Q: The target is the ribonuclease VapC: MKYVVDANIILSGLIADSMTRRLLVELEDGLLTPAYVYDEIGAYTEMVSEKAGLSPVGVEELIELLFERIDVVPRPVVLDSLQEAARIMRNTDPDDAVYLAAAIERDAHLWSDDSDYDEQDAVPVARTDDIVERFEQQISEL

The starting minibinder is: QNEEEDREIMRRHLIRALKRYKELKEEGDEDDEELEDFEIFIKVLRKFTGNEEEFDRLYKYFIDN

Predicted complex (target, then binder):
Amino acid sequence: MKYVVDANIILSGLIADSMTRRLLVELEDGLLTPAYVYDEIGAYTEMVSEKAGLSPVGVEELIELLFERIDVVPRPVVLDSLQEAARIMRNTDPDDAVYLAAAIERDAHLWSDDSDYDEQDAVPVARTDDIVERFEQQISEL
Amino acid sequence: QNEEEDREIMRRHLIRALKRYKELKEEGDEDDEELEDFEIFIKVLRKFTGNEEEFDRLYKYFIDN
Repeated sequence: MKYVVDANIILSGLIADSMTRRLLVELEDGLLTPAYVYDEIGAYTEMVSEKAGLSPVGVEELIELLFERIDVVPRPVVLDSLQEAARIMRNTDPDDAVYLAAAIERDAHLWSDDSDYDEQDAVPVARTDDIVERFEQQISEL
Repeated sequence: QNEEEDREIMRRHLIRALKRYKELKEEGDEDDEELEDFEIFIKVLRKFTGNEEEFDRLYKYFIDN
């Protein structure tokens, strides 16, 4: 299975040694995110440093670790579906259209806890609870 | 990765979008839903491009003329 992750999922994995961080590192399924995510995460570097108890260098190292597992979808690729995604998301939050566009372009599911995506049916959406259930099934088969 | 190729592709898409936006503004009524949807797309595109200054220069060139 392929999942596009949004910035909030990645930030959740950065701020704490949590189930979300474990999922980002250990889930067998492929993880994707648009290159735009770097712009969003970059705005929160100080908050991440404070909440995670890491130096700025430590935060950068954790980001590099997580992104070894996450394939970055290039900006031009996402652009091909951005207009459609922006129209779909126009009545909720058009600024989240970039993650939807990446999922459309890669025939992927969207991993997000944001209820704004409940109003669209272009791609399947998995919440973190759904990903936890999938992960538990994967480790029980070992 | 070839960031220069990606930037050139993005610039061509920006120009195409801005030319289409100008056409819609010249053809459409003020109540045109297609124009309104395209304005939302243009705002998202500006945030997405990663280079808002380049977007603003192109916007001024194509739209404000």

Where do they meet?

A: The binder's first helix lies against target R75, P76 and L79. Its second covers a largely hydrophobic patch around target L82 and P94, flanked by charged R90 and D95. All structures and binding changes here are computed predictions, not measurements.

Q: How does the binder mutant I9->T + F38->M + F48->D + G50->A rank against the start?

A: Far below it in predicted binding. Binder F48 nestles among target Y36, R75, V78, L79, L82 and V98. Aspartate forms a salt bridge to R75 but loses most of that packing. Charge may suit this pocket poorly, though the mutations' effects cannot be separated.

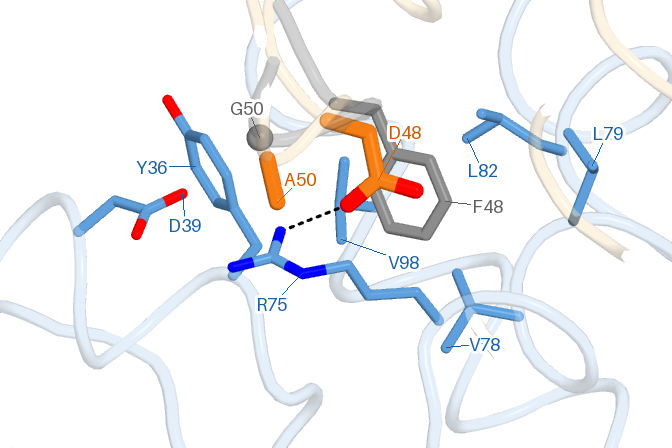
F48->D and G50->A near target Y36, R75 and L82, with old side chains gray, new ones orange and target residues blue. Each close-up shows one of several predicted models, with close polar atoms joined by dashes; only those that persist from model to model count as bonds in the text.

Q: Is F41->Y + L45->Q + K47->R predicted to be an improvement?

A: No, a step backward. Binder Y41 still meets target L82 and Q83, and R47 keeps the salt bridge to target D95. Position 45 loses a glancing contact with L82. Added polarity beside that leucine may be the cost.

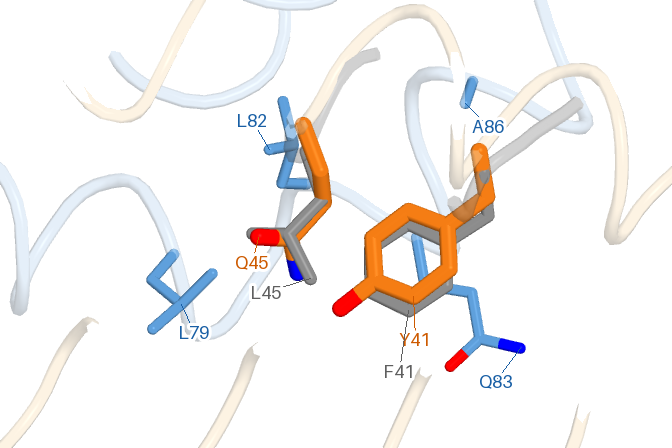
F41->Y and L45->Q near target L79, L82 and Q83.

Q: Is D37->Q + F41->I + L45->M + F48->M an upgrade or a downgrade?

A: A large predicted downgrade. The mutations remove two interface rings and the charge paired with target R90, but the mutant cannot be placed reliably, so its contacts are unknown.

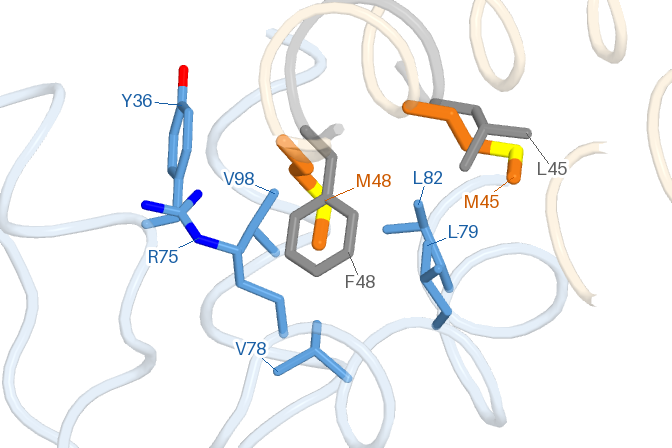
F48->M and L45->M near target V78, L79 and L82.

Q: Would D6->E + D37->Y + F48->L + G50->D outcompete the working design?

A: It is expected to lose badly. Binder position 37 trades its salt bridge for packing against target R87 and R90, while L48 retains little of the phenylalanine's packing. Either may matter, despite a new bridge from binder E34 to R87.

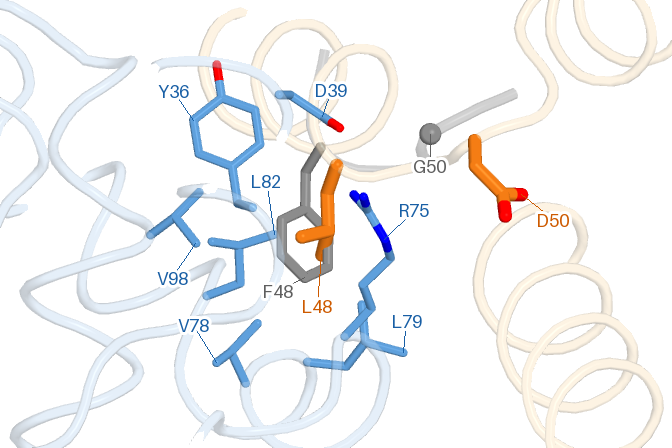
F48->L and G50->D near target D39, R75 and L79.

Q: Where does M10->R + D37->E + I40->V + G50->E rank?

A: Far below the working design, as modelled. Binder positions 10 and 40 lose target P76 and P94, respectively. Salt bridges from E37 and E50 to target R90 and R75 apparently do not compensate.

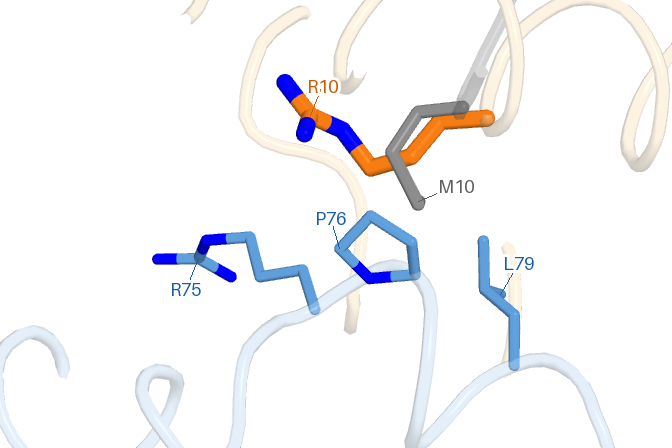
M10->R near target R75, P76 and L79.

Q: Does E53->A improve predicted binding?

A: No, it is roughly equal. Neither side chain at this third-helix position makes lasting contact with the target. The start remains the working design.

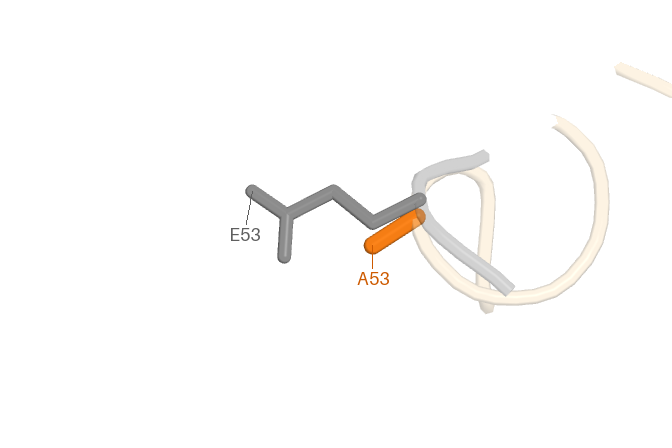
E53->A, with no target residue close enough to draw.

Q: Upgrade or downgrade for H13->F + F38->Y + F41->L + V44->L?

A: A predicted downgrade. The first three positions keep their partners, but binder position 44 exchanges target L82 for D95 while retaining P94. Leucine may fit less well there, though nothing isolates it.

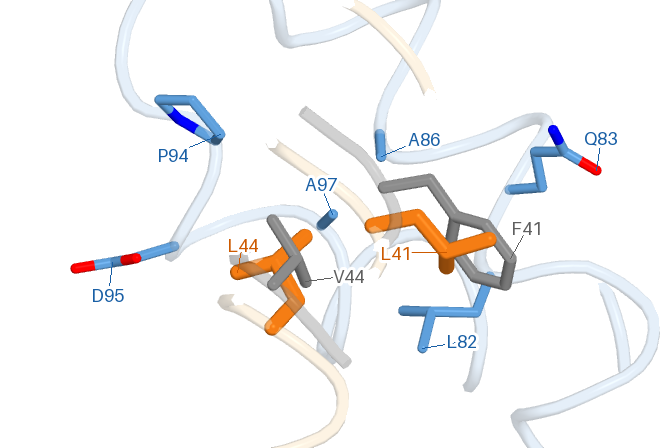
V44->L and F41->L near target L82, Q83, P94 and D95.

Q: Would T49->I outcompete the working design?

A: Yes, it is predicted to, and it is carried forward. Both side chains only graze target R75, so direct contact does not explain the gain. The second helix may settle differently: binder I40 and V44 gain target A86, and target P94 passes from binder I40 to K47, which stops packing against target D95.

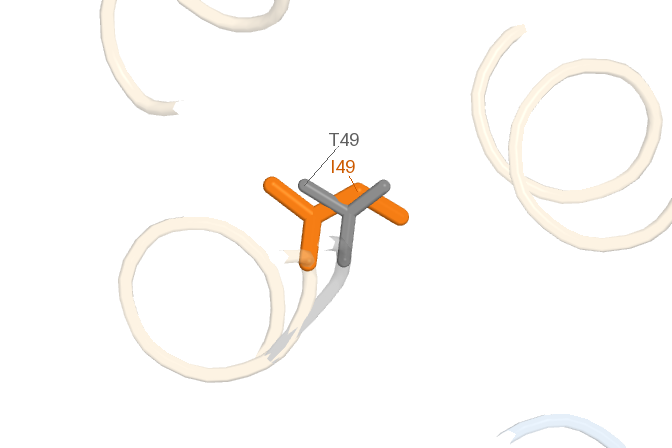
T49->I, with no target residue close enough to draw.

Q: How does M10->Y rank against this new working design?

A: Far below it in the predictions. Tyrosine hydrogen-bonds to target R75 but gives up methionine's contact with P76. Binder F38 also loses target Q83, and binder F48 its backbone hydrogen bond to R75, suggesting that the bulky ring displaces the binder.

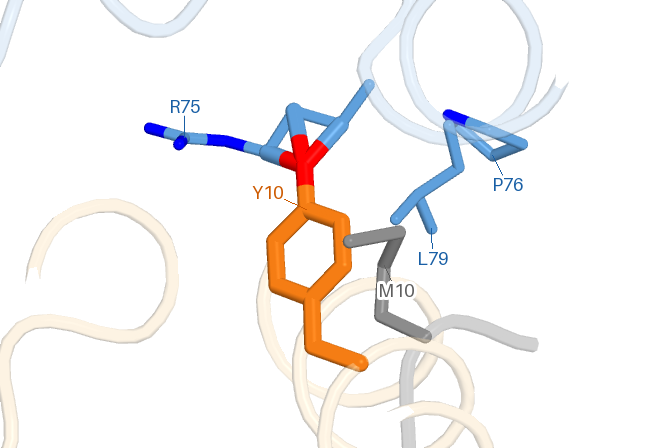
M10->Y near target R75, P76 and L79.

Q: Is D6->Q predicted to be an improvement?

A: No, about equal, so it is not kept. Either side chain rests against target P76, suggesting that the charge is dispensable. The recently gained contacts with target A86 and P94 disappear without evident cost.

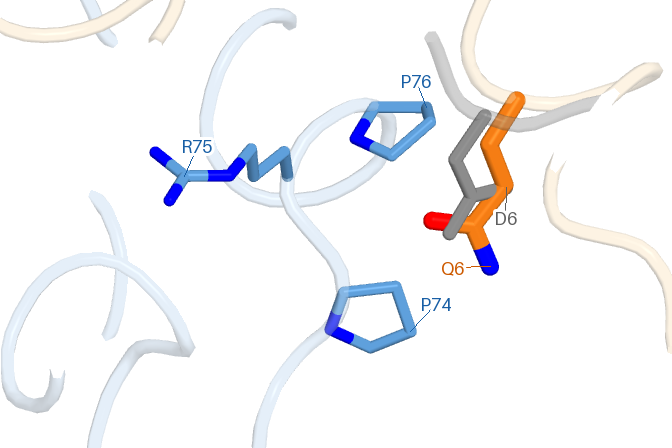
D6->Q near target P74, R75 and P76.

Q: Is D6->L + I40->E + F41->N + F48->L an upgrade or a downgrade?

A: A steep computed downgrade, with no dependable placement on the target. Binder I40 and F41 normally cover target L82, Q83, A86 and R90 between them, so making both polar plausibly undermines the helix's hydrophobic face.

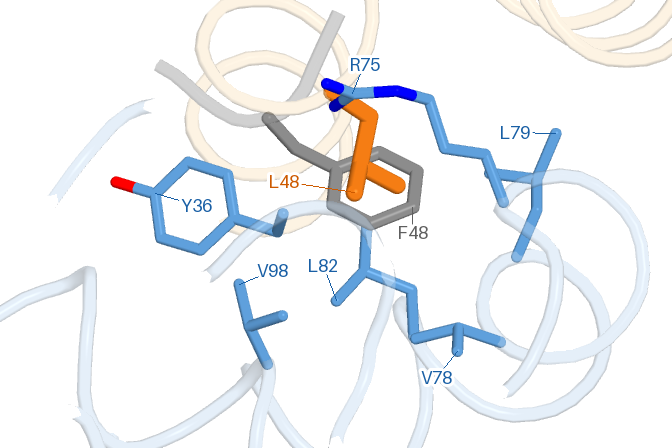
F48->L, laid onto the earlier design's pose, near target Y36, L82 and V98.

Q: Would F48->A alone outcompete the working design?

A: Plausibly not; they are modelled as evenly matched, and the working design stays. Alanine loses the ring's packing but preserves the backbone hydrogen bond to target R75. Binder L45 and K47 gain target L82 and Y36, respectively, perhaps compensating. Losing the ring therefore need not explain the earlier setbacks.

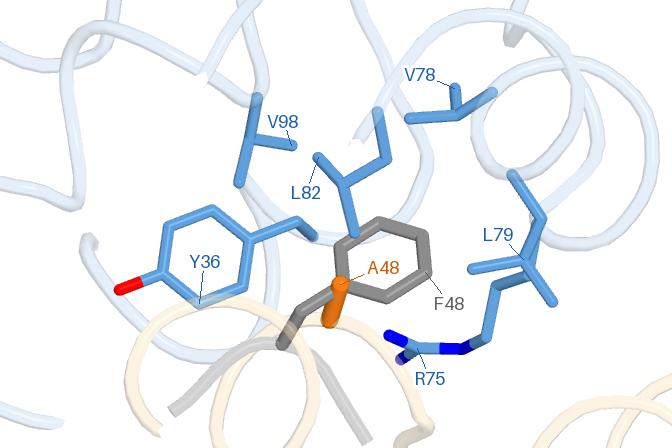
F48->A near target Y36, R75 and L82.

Q: Where does V44->G rank?

A: Far below the working design in predicted binding. Valine sits against target L82, A86 and P94, whereas glycine holds no contact. It probably leaves a gap and may also loosen the helix.

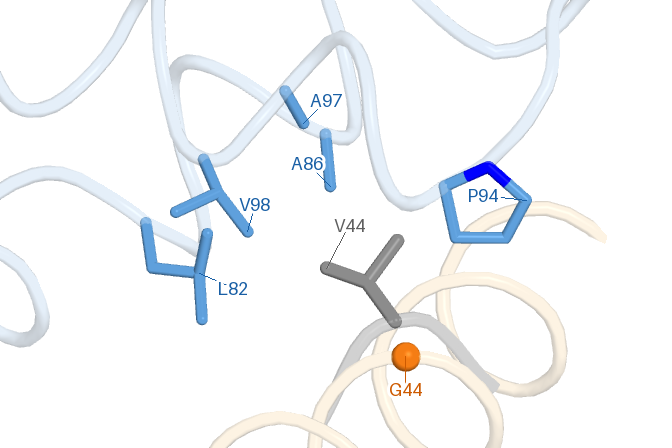
V44->G near target L82, A86 and P94.

Q: Is D6->Q + M10->I + E33->Q + F48->A an improvement?

A: Yes, a predicted improvement, and all four are carried forward. Binder I10 keeps methionine's partners, and Q33 now brushes target R90. Binder H13 gains packing and a hydrogen bond with target D80, while binder L45 reaches target L82. Q6 and A48 are each neutral alone, which points to I10, Q33 or the combination.

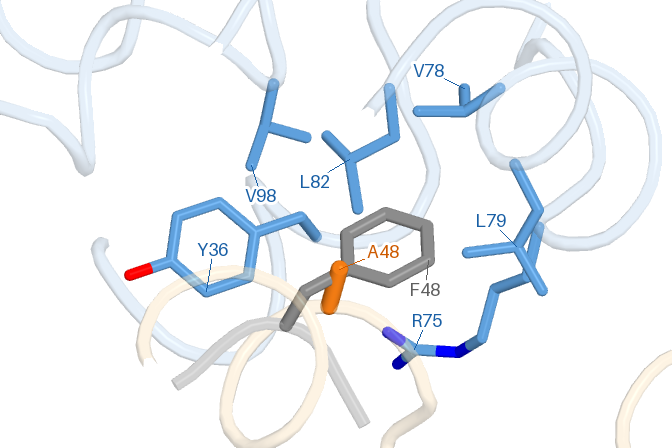
F48->A near target R75, L79 and L82.

Q: Upgrade or downgrade for Q1->M + E54->L + D64->L?

A: A predicted upgrade, making this the working design. Binder M1 settles against target P76, where glutamine has no stable contact, although binder I10 loses target R75 and L79, and binder I40 loses target R90. Neither leucine engages the target, so M1 is a plausible but unisolated cause.

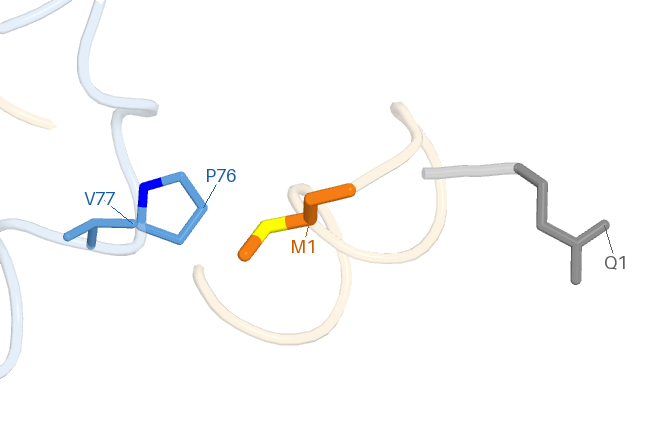
Q1->M near target P76 and V77, with the old binder laid onto the new pose.

Q: Would A48->E outcompete that design?

A: No, it is expected to lose heavily. Glutamate keeps the backbone hydrogen bond to target R75 and adds contacts with V78, L82 and V98. Burying a carboxylate among those hydrophobic target residues probably costs more than the packing returns, consistent with the earlier aspartate mutant.

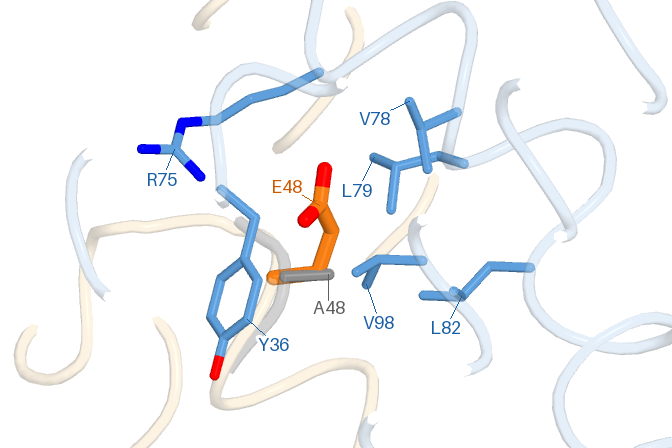
A48->E near target V78, L82 and V98.

Q: Which design is best overall?

A: The one carrying Q1->M + D6->Q + M10->I + E33->Q + F48->A + T49->I + E54->L + D64->L, predicted to bind far better than the start: MNEEEQREIIRRHLIRALKRYKELKEEGDEDDQELEDFEIFIKVLRKAIGNEELFDRLYKYFILN

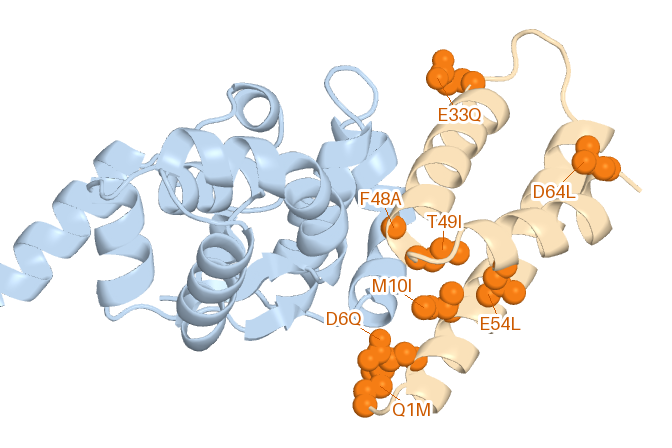
The final complex, with the target pale blue, the binder pale orange and side chains that differ from the start as orange spheres.

Q: What does this target want from a binder?

A: The predictions favor a hydrophobic second-helix face, with binder I40, F41, V44, L45 and I49 over target L79, L82, Q83 and P94. Single mutations support valine at 44 and isoleucine at 49 most directly. Binder M1, Q6, I9 and I10 surround target P76. At the edges, binder D37 and K47 form salt bridges with target R90 and D95, and binder H13 hydrogen-bonds to target D80, though none of these three is tested alone.

Binder position 48 can be as small as alanine and still make its backbone bond to target R75. The predictions disfavor an acidic residue there, glycine at 44, tyrosine at 10 and, less certainly, polar replacements at 40, 41 and 45.